Redesigning an antibody Fv against a bacterial RelE/ParE family toxin

Our target is a type II toxin-antitoxin system RelE/ParE family toxin from Aurantimicrobium, perhaps one domain of the full protein. In bacteria, toxins of this family are held in check by a partner antitoxin.

The target sequence is: MTTTIPWIFYVSEVGRPVVQREIEKLKLDRYELVVFERVLLRLEAQDSTWHDSTYLGREIWEARIRLINRQVRVLYSMELEERIHLALLAAVKKTQKVPQQWITLALARRSSWRSRMDERD

The binder is an antibody Fv, a VH paired with a VL, numbered here straight along each chain.

The starting VH and VL are: VH: EVKLEESGGGLVQAGGSMKLSCVASGFTFSKYVMNWVRQSPEKGLEWVAEINVNDPSAATHYAESVKGRFSISRDDSRSTVYLQMNNLRAEDTGIYYCTRSLRRNQPLMAYWGQGTSVTVSS VL: DIVLTQSPASLAVSPGQRATISCRPSESLLAGIIGYFNWFQQKPGQPPKLLIYARLILQSGVPARFTGSGSGTDFSLNIHPMEEDDIAMYFCQQYYNDISTFGGGTKLEIK

In silico complex, binder last:
């Protein structure tokens, strides 16, 4: 049995891969992509340290990707039924605190995702 | 049970046109992203087009090989997705499948029809 | 466009042994983590059937002997133990930024 908790990235109500696009807009170079990927892989394997993630409250976590010249954050939730990390937002952190607007958006996206999971097929 | 049934395939001359249909049942059609995927011995599986849900109109996306020639559309009142194919070429020959995503508004091709065969003669 | 290169093109495996199929994207280190990287099985005369999505997650009804793995630009499908019912074509697929592409396929046979 695997103990891996894979990543799923939020798509909008109309199917847009908005978080993938947020990450693409960061224009990560090849080295930055390797660092980015390694942080996410450690979280998938549950082999992370406190350096890799921080709890932000309201069931939202931040994955902390420290690059040479900038700090990238991926806000995510742990979705217990699906056993996944749900990535809700990605951005460059330019201040010491995660902006409240990011947490508000992550919560709205999580609510939208969960409402779609609750609908009968 | 989710069911997808493609129709409208057949033999067509190069440069011609053809419209495929896929009738869906067993789910709330209007809430799902739909795709067309084709398959040939030479090229294998090849994604063709995607149509999102209406809000208020549906966004569409196309493979580069068909852009400008093919048009995907949906009629939610008839639970049907269409593929209008114009200026057909020999390389468009194959089996055309429609697919539904696993979950509402997800880009996963979890449910597939049996396909409809398209042959483009030169 | 991202090209997915599958290897081998054909593989023969004895029942009970391990089959390993590889898929390598041509670019984008993110294609496997932040996109959807999926595996399909196709038996003759049938449409493709989703086996694994998001690199690691088994689709409902798929036996546990199928596992997905990989990261970056190197992804694998493992079948262990191999059974006769597993004779099929196998395709990898990725979806990234509204665009989907498929690998060329791997034919799996009994040795």
């Amino acid at each position: 049995m695997t103990t891996t908790i894979p990543w799923i990235f939020y798509v909008s109500e109309v199917g847009r891969p908005v978080v993938q696009r947020e990450i693409e807009k960061l224009k990560l170079d090849r080295y930055e992509l390797v660092v980015f990927e390694r942080v996410l892989l450690r979280l998938e394997a549950q082999d992370s340290t406190w350096h890799d993630s921080t709890y932000l409250g309201r069931e939202i976590w931040e994955a902390r990707i420290r690059l040479i010249n900038r700090q990238v954050r991926v806000l995510y939730s742990m979705e217990l039924e699906e056993r996944i990390h749900l990535a809700l937002l990605a951005a460059v952190k330019k201040t010491q605190k995660v902006p409240q607007q990011w947490i508000t958006l992550a919560l709205a996206r999580r609510s939208s995702w969960r409402s779609r999971m609750d609908e009968r097929d | 049970e989710v069911k997808l049934e493609e129709s409208g395939g057949g033999l067509v001359q190069a440069g011609g046109s053809m419209k495929l249909s896929c009738v869906a049942s067993g789910f709330t059609f209007s809430k799902y992203v739909m795709n067309w995927v084709r398959q040939s011995p030479e090229k294998g599986l090849e994604w063709v087009a995607e149509i999102n849900v209406n809000d208020p109109s549906a966004a569409t996306h196309y493979a580069e090989s068909v852009k400008g020639r093919f048009s995907i559309s949906r009629d939610d009142s008839r639970s049907t997705v269409y593929l209008q194919m114009n200026n057909l070429r020999a390389e468009d020959t194959g089996i055309y499948y429609c697919t539904r995503s696993l979950r509402r508004n997800q880009p996963l091709m979890a449910y597939w029809g049996q396909g409809t065969s398209v042959t483009v003669s030169s | 466009d991202i090209v997915l290169t599958q290897s081998p093109a054909s593989l023969a495996v004895s029942p009970g042994q391990r089959a390993t199929i590889s898929c390598r994207p041509s670019e984008s280190l993110l294609a496997g983590i932040i996109g959807y990287f999926n595996w399909f099985q196709q038996k003759p005369g049938q449409p493709p059937k989703l086996l694994i999505y998001a690199r690691l997650i088994l689709q409902s009804g798929v036996p546990a002997r199928f596992t997905g793995s990989g990261s970056g630009t190197d992804f694998s499908l493992n079948i262990h133990p191999m059974e006769e019912d597993d004779i099929a074509m196998y395709f990898c697929q990725q979806y990234y930024n509204d665009i989907s592409t498929f690998g060329g396929g791997t034919k799996l046979e009994i040795k």

The site has three parts. Two helices, running roughly from Gln20 to Glu44, offer greasy residues such as Leu33, Phe36, Leu40 and Leu41, with charged ones among them. Beside them lie strand residues Trp7, Ile8 and Phe9. Then come two loops, one around Val14 and one at the C-terminal end, where Arg116 sits close to Asp118, Glu119 and Asp121. In the starting model, VL covers mostly the helices and strands, while VH covers the loops. Structures and outcomes alike are computed, not measured, so please hear every remark about binding as a prediction read from models.

The first step makes three swaps: R104K in VH, with I34V and D98Y in VL. Arg104, in CDR-H3, bridges to the target's Glu119 but crowds its Arg116, a like charge. Ile34, in CDR-L1, packs on Phe9, Gln20 and Ile23, and its backbone bonds to Gln20. Asp98, in CDR-L3, pairs with Arg21 and touches Pro17. In terms of binding the target, the trio presumably makes the binder superior to the starting design, so all three are carried forward. Lys104 now bridges to Glu119 and Asp121, Val34 keeps its partner's old contacts, and Tyr98 trades the salt bridge for packing on Arg16 and Pro17. Relief of the clash with Arg116 may help, but the swaps came together and none can be credited alone.

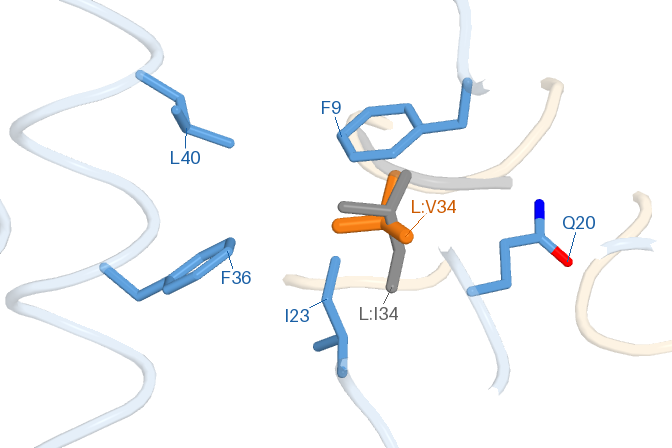
Close-up of I34V in VL, with the old side chain in gray, the new one in orange, and target residues Phe9, Gln20, Ile23, Phe36 and Leu40 in blue. Throughout, dashed lines are the polar contacts of just the one model drawn; the discussion ignores those that don't recur across predictions.

Next is N105S in VH, also in CDR-H3. Asn105 hydrogen-bonds to the backbone of the target's Glu13 and packs on Glu13 and Arg116. In the N105S variant, the predicted interaction with the target is strengthened, and Ser105 joins the parent. Serine keeps the bond to Glu13 and now packs on Val14 instead of Arg116. Nearby, VH Arg103 gains a salt bridge with Glu82. Perhaps the smaller side chain simply lets the loop settle closer.

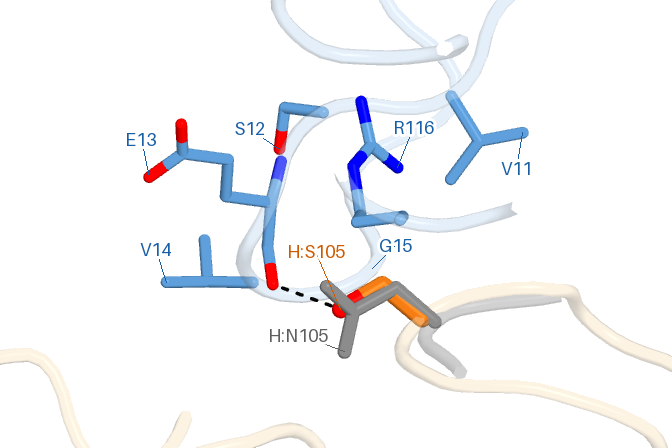
Close-up of N105S in VH, with target residues Val11, Ser12, Glu13, Val14, Gly15 and Arg116.

The third step combines F27H in VH with L30V and I33V in VL. Phe27, in CDR-H1, only grazes the target's Asp121. The other two sit in CDR-L1: Leu30 packs on Ile23 and Leu33, and Ile33 on Trp7, Glu37, Leu40 and Leu41. Under this trio, predicted affinity for the target goes down, and the parent stands. His27 and Val33 hold no steady contact, Val30 only brushes its old neighbors, and VH Val53 lets go of Val14. The shorter VL side chains probably fill the greasy surface less well, though we can't divide the blame.

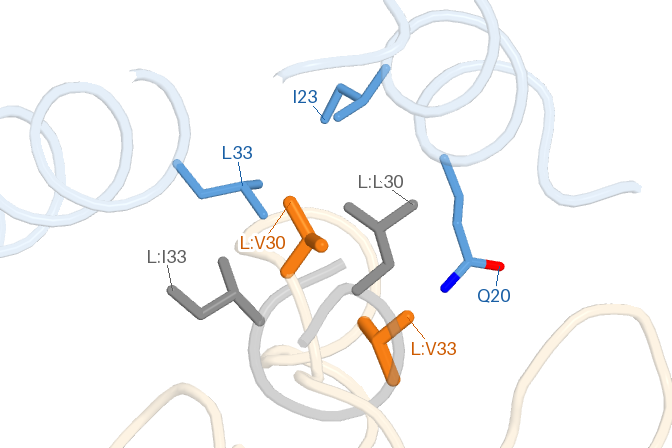
Close-up of L30V and I33V in VL, the old binder laid onto the new pose, with target residues Gln20, Ile23 and Leu33.

Now Y32R in VH, again in CDR-H1. Tyr32 hydrogen-bonds to the target's Asp121 and packs on it. Y32R is worth a look, because it doesn't move predicted binding to the target. The parent keeps its tyrosine. Arg32 merely skims Asp121, despite the opposite charge, and the contacts don't tell us why so little is lost.

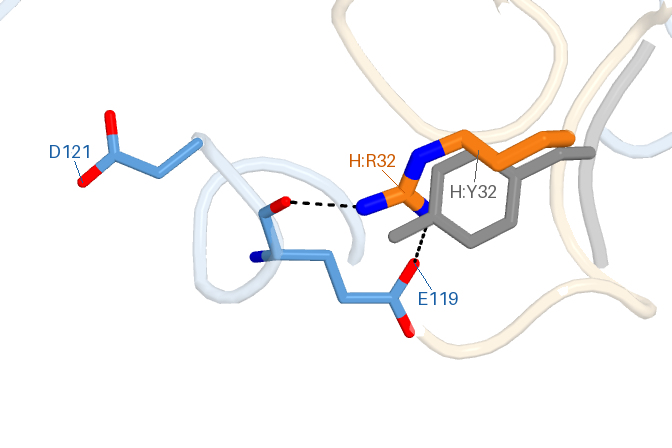
Close-up of Y32R in VH, with target residues Glu119 and Asp121.

The next step is N97W in VL, in CDR-L3. Asn97 makes a backbone hydrogen bond to the target's Gln20 and another hydrogen bond to Arg21. N97W and its consequence for complex formation with the target: no difference, by prediction, so the parent is unchanged. Trp97 packs across Pro17, Gln20, Arg21 and Glu24. Its broad aromatic surface may make up for the hydrogen bonds that disappear.

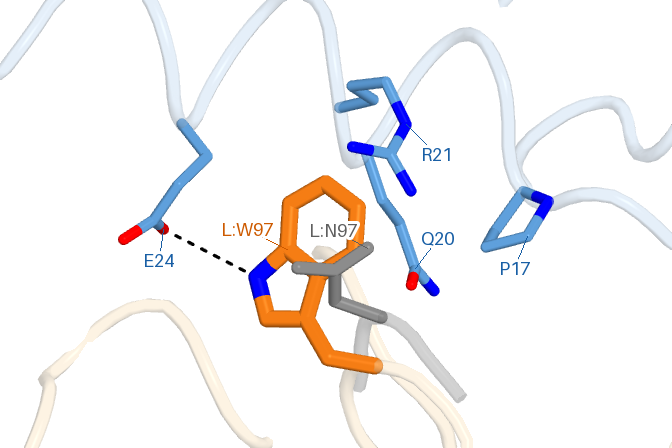
Close-up of N97W in VL, with target residues Pro17, Gln20, Arg21 and Glu24.

Another trio follows: S105R in VH, with L30A and L56W in VL. Ser105 bonds to the backbone of Glu13 and packs on Glu13 and Val14. Leu30 packs on Ile23 and Leu33, while Leu56, in CDR-L2, rests on Thr4 and Pro6. In terms of binding the target, this combination presumably makes the binder far inferior to the parent, which stays. None of the three new side chains can be placed dependably in the model, so the contacts don't show which swap does the harm.

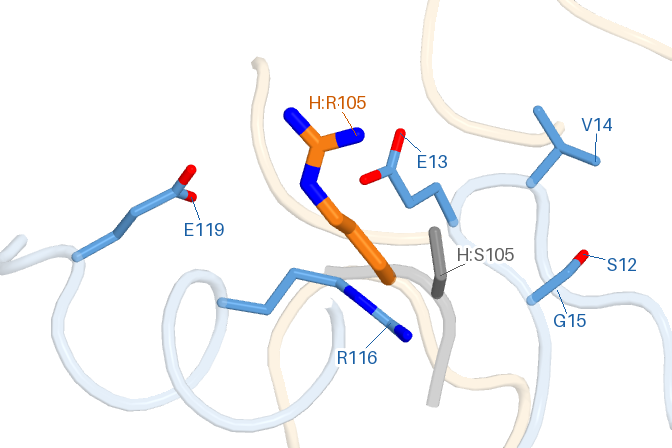
Close-up of S105R in VH, with target residues Ser12, Glu13, Val14, Gly15, Arg116 and Glu119.

Back in CDR-H3, we try L102R in VH. Leu102 has no steady contact with the target, though acidic residues lie nearby. In the L102R variant, the predicted interaction with the target is strengthened, and Arg102 enters the parent. It packs on Asp118 and forms a salt bridge with Asp121. VH Thr28 also gains hydrogen bonds to Glu119, while Lys104 gives up its bridge there. The natural inference is charge: a positive side chain suits this acidic stretch better than a greasy one.

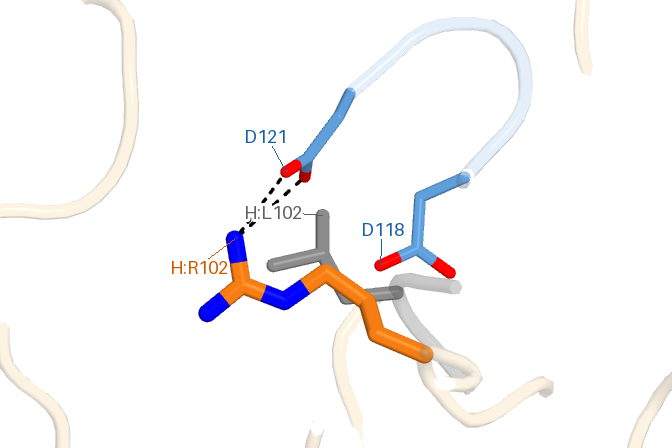
Close-up of L102R in VH, with target residues Asp118 and Asp121.

We move to CDR-L1 for G32S in VL. Gly32 has no side chain and makes no steady contact with the target. Under G32S, predicted affinity for the target goes down, and the glycine stays. Ser32 touches nothing steadily either. The changes are elsewhere: VH Thr28 loses its hydrogen bonds to Glu119 and VL Ile33 leaves Trp7, though Arg103 and Ser105 in VH gain some packing. Perhaps the loop needs the freedom that glycine gives.

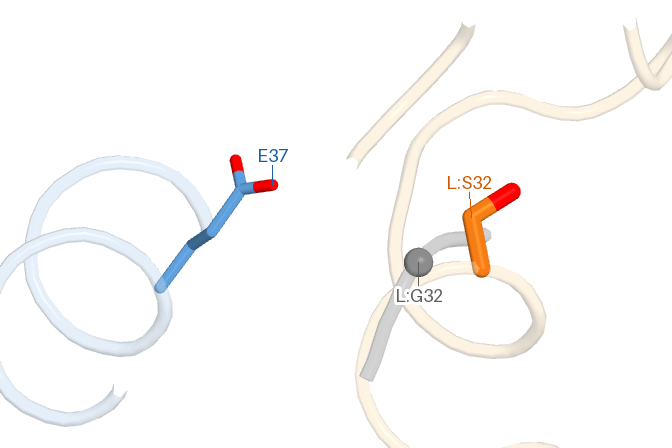
Close-up of G32S in VL, with target residue Glu37.

Then comes N52R in VH, in CDR-H2, where Asn52 packs on the target's Val14. N52R is worth a look, because it badly impairs predicted binding to the target. The parent keeps Asn52. Arg52 does find something to hold, bonding to the backbone of Gly15 and packing there, but neighboring Val53 loses its backbone pairing with Val14. A long, charged side chain may be awkward next to a loop that carries its own Arg16.

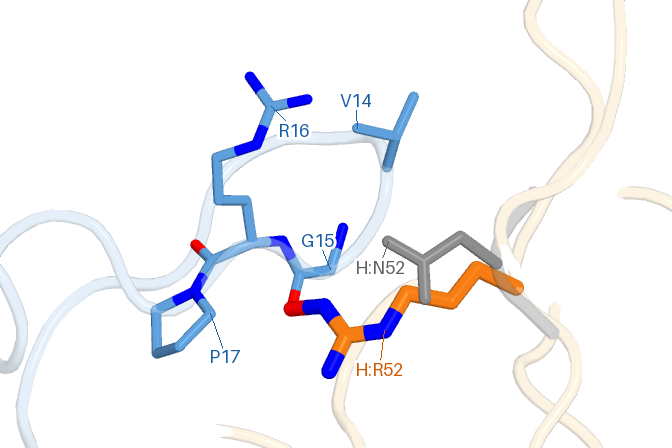
Close-up of N52R in VH, with target residues Val14, Gly15, Arg16 and Pro17.

The next swap, V34I in VL, restores the starting residue in CDR-L1. Val34 packs on Phe9, Gln20 and Ile23 and makes a backbone hydrogen bond to Gln20. V34I and its consequence for complex formation with the target: a loss, by prediction, so valine stays in the parent. Ile34 keeps the backbone bond and packs on Phe9, Ile23 and Phe36. With contacts this similar, they don't account for the drop.

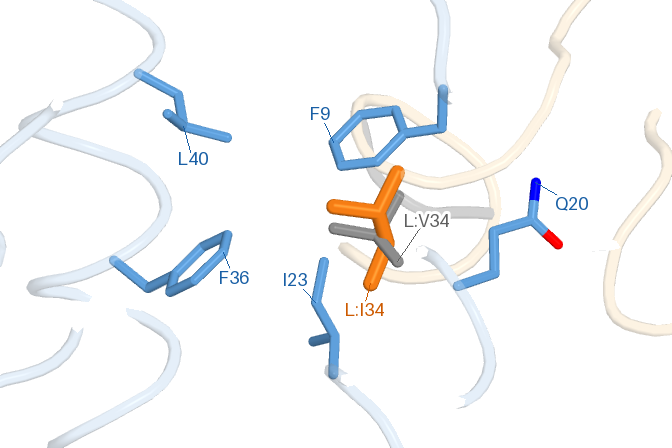
Close-up of V34I in VL, with target residues Phe9, Gln20, Ile23, Phe36 and Leu40.

Three positions along is F37S in VL. Phe37 has no steady contact with the target. In terms of binding the target, F37S presumably makes the binder superior to the parent, and Ser37 is carried forward. Serine doesn't touch the target either. Val34 picks up packing on Phe36, but that is thin evidence, and the contacts leave the gain largely unexplained.

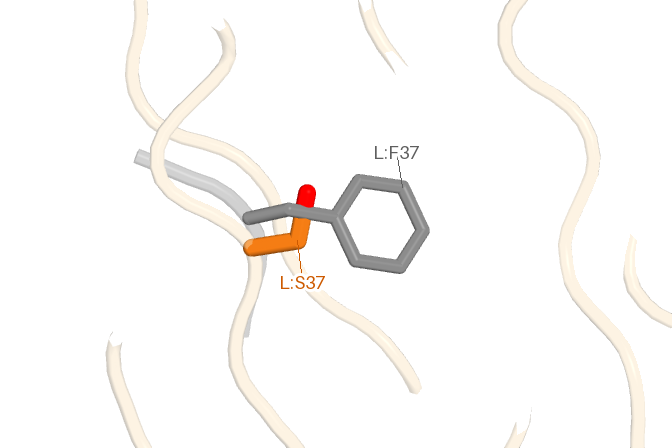
Close-up of F37S in VL, where no target residue is close enough to be drawn.

We return to the glycine with G32E in VL. Gly32 now just grazes the target's Glu37. In the G32E variant, the predicted interaction with the target is weakened, and the parent holds. Glu32 sits near Glu37, and the whole pose shifts: VH Arg103 swaps its Glu13 bridge for one with Glu82, and Val53 loses its backbone pairing with Val14. Repulsion between like charges is a plausible contributor, though uncharged serine fared poorly here too.

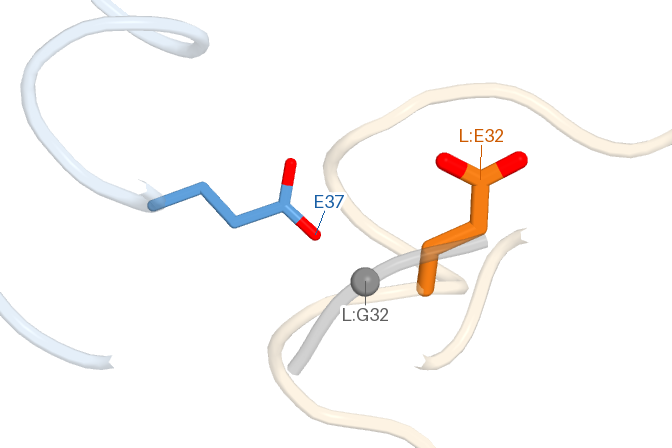
Close-up of G32E in VL, with target residue Glu37.

CDR-H2 comes round again with N52L in VH. Asn52 packs on Val14 and Gly15. Under N52L, predicted affinity for the target holds steady, and the parent keeps asparagine. Leu52 packs on Gly15 and Arg16. Elsewhere, VH Lys104 gains a bond to the backbone of Arg116, while VL Tyr96 exchanges its hydrogen bond with Glu24 for packing. An uncharged side chain of modest size seems acceptable here.

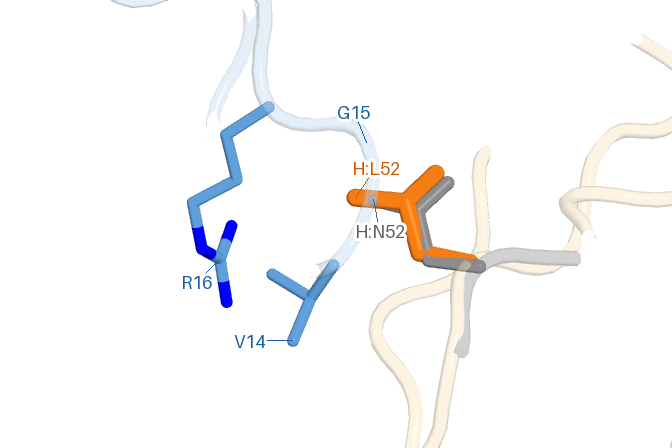
Close-up of N52L in VH, with target residues Val14, Gly15 and Arg16.

Now L29Y in VL, in CDR-L1. Leu29 packs on the target's Arg30, Leu33 and Val34. L29Y is worth a look, because it impairs predicted binding to the target. Leu29 stays. Tyr29 packs on Leu33, Val34 and Glu37 and even hydrogen-bonds to Glu37. Across the interface, however, Thr28 in VH loses its backbone bond to Glu119, and Arg103 leaves Glu13 for Glu82 and Trp113. The bulkier, more polar ring may suit this greasy patch less well.

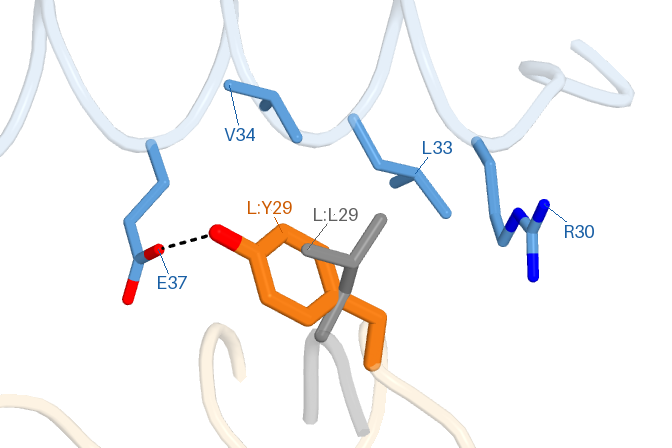
Close-up of L29Y in VL, with target residues Arg30, Leu33, Val34 and Glu37.

The glycine gets the opposite charge in G32K, in VL. Gly32 still only grazes Glu37. G32K and its consequence for complex formation with the target: a loss, by prediction, and the parent is kept. Lys32 finds no steady partner, not even Glu37. In VH, Thr28 loses its bonds to Glu119 and Arg103 its bridge to Glu13, while Ser105 gains contacts with Glu13 and Val14. Serine, glutamate and lysine all fall short here, so the trouble is probably having a side chain at all.

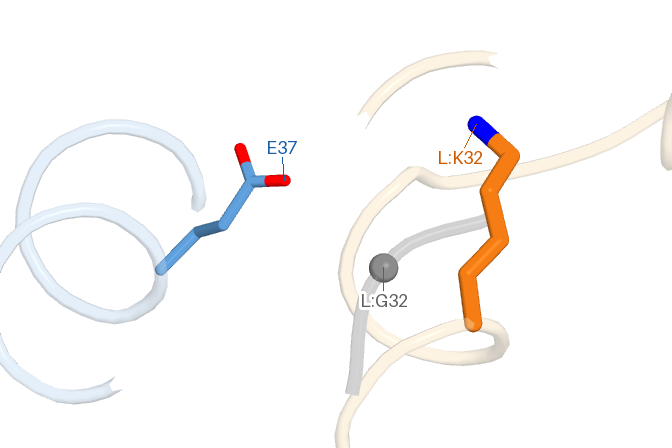
Close-up of G32K in VL, with target residue Glu37.

The next step is R103K in VH, in CDR-H3. Arg103 is busy: a salt bridge with Glu13, backbone hydrogen bonds to Arg116 and Asp118, a side-chain bond to the backbone of Met117, and packing on Arg116 despite the like charge. In terms of binding the target, R103K presumably makes the binder inferior to the parent, so arginine stays. Lys103 only packs on Met117, and Thr28 loses its backbone bond to Glu119. Both residues are positive, so charge alone isn't enough; arginine's larger polar group can likely serve more partners at once.

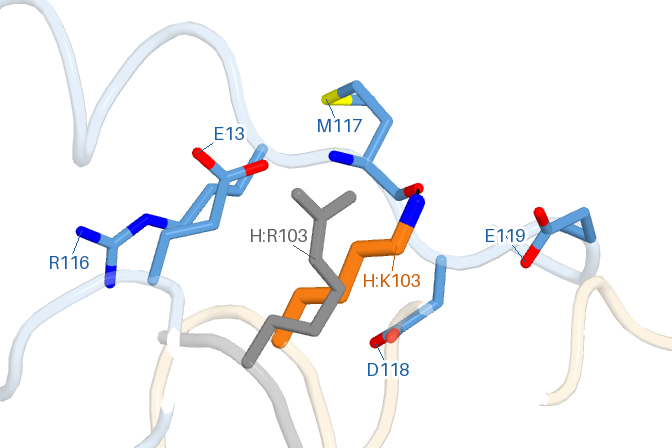
Close-up of R103K in VH, with target residues Glu13, Arg116, Met117, Asp118 and Glu119.

V34I in VL comes back, this time with Ser37 in the parent. Val34 packs on Phe9 and Phe36 and keeps its backbone bond to Gln20. In this V34I variant, the predicted interaction with the target is preserved, and the parent keeps valine. Ile34 holds the backbone bond and packs on Ile23 and Phe36, while Leu29 drops Val34 of the target. The two residues are close in size and equally greasy, which fits a small effect.

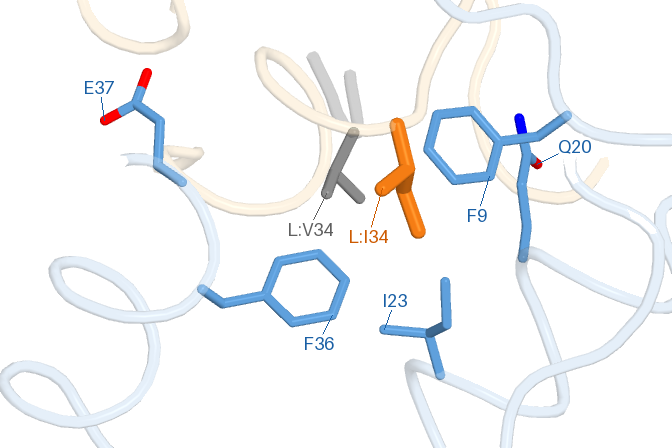
Close-up of V34I in VL, with target residues Phe9, Gln20, Ile23, Phe36 and Glu37.

That was the last step. The best design is the parent with Ser37, which carries L102R, R104K and N105S in VH, and I34V, F37S and D98Y in VL. It is predicted to bind far better than the starting design.

The final VH and VL are: VH: EVKLEESGGGLVQAGGSMKLSCVASGFTFSKYVMNWVRQSPEKGLEWVAEINVNDPSAATHYAESVKGRFSISRDDSRSTVYLQMNNLRAEDTGIYYCTRSRRKSQPLMAYWGQGTSVTVSS VL: DIVLTQSPASLAVSPGQRATISCRPSESLLAGIVGYSNWFQQKPGQPPKLLIYARLILQSGVPARFTGSGSGTDFSLNIHPMEEDDIAMYFCQQYYNYISTFGGGTKLEIK

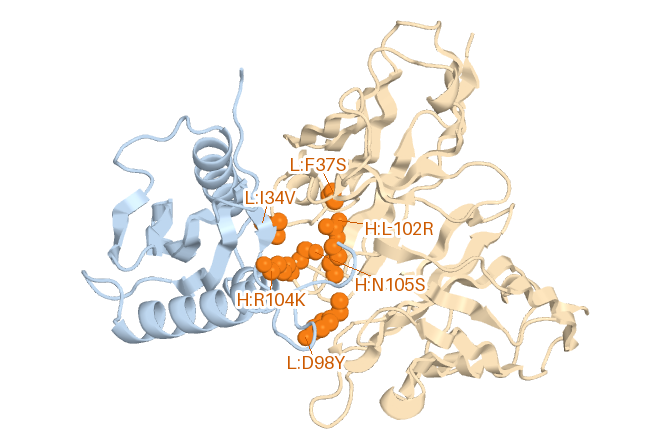
The whole final complex, with the target in pale blue, the binder in pale orange, and the side chains that differ from the start as orange spheres.

So what does this target want from a binder? At its acidic C-terminal loop, the predictions favor positive charge from CDR-H3. Arg102 is the clearest case, since it was tested alone, and Arg103 should stay arginine, not lysine. Lys104 ends up bridging to Glu82, but it arrived in company, so its share is unknown. Position 105 favors a small serine; arginine there appeared only within a failing trio. Around Val14, position 52 of VH accepts asparagine or leucine, but not arginine. Against the helices, CDR-L1 should stay greasy: leucine beats tyrosine at 29, and trimming 30 and 33 looks risky, though those swaps were never isolated. Position 34 takes valine, with isoleucine level at best. Keep glycine at 32 of VL, and serine at 37, even though the contacts don't explain the latter. In CDR-L3, Tyr98 packs well on Pro17 and Arg21 but is untested alone, and position 97 tolerates either asparagine or tryptophan. Above all, avoid judging a swap only by the contact it adds: several made new bonds locally and were still predicted to bind worse.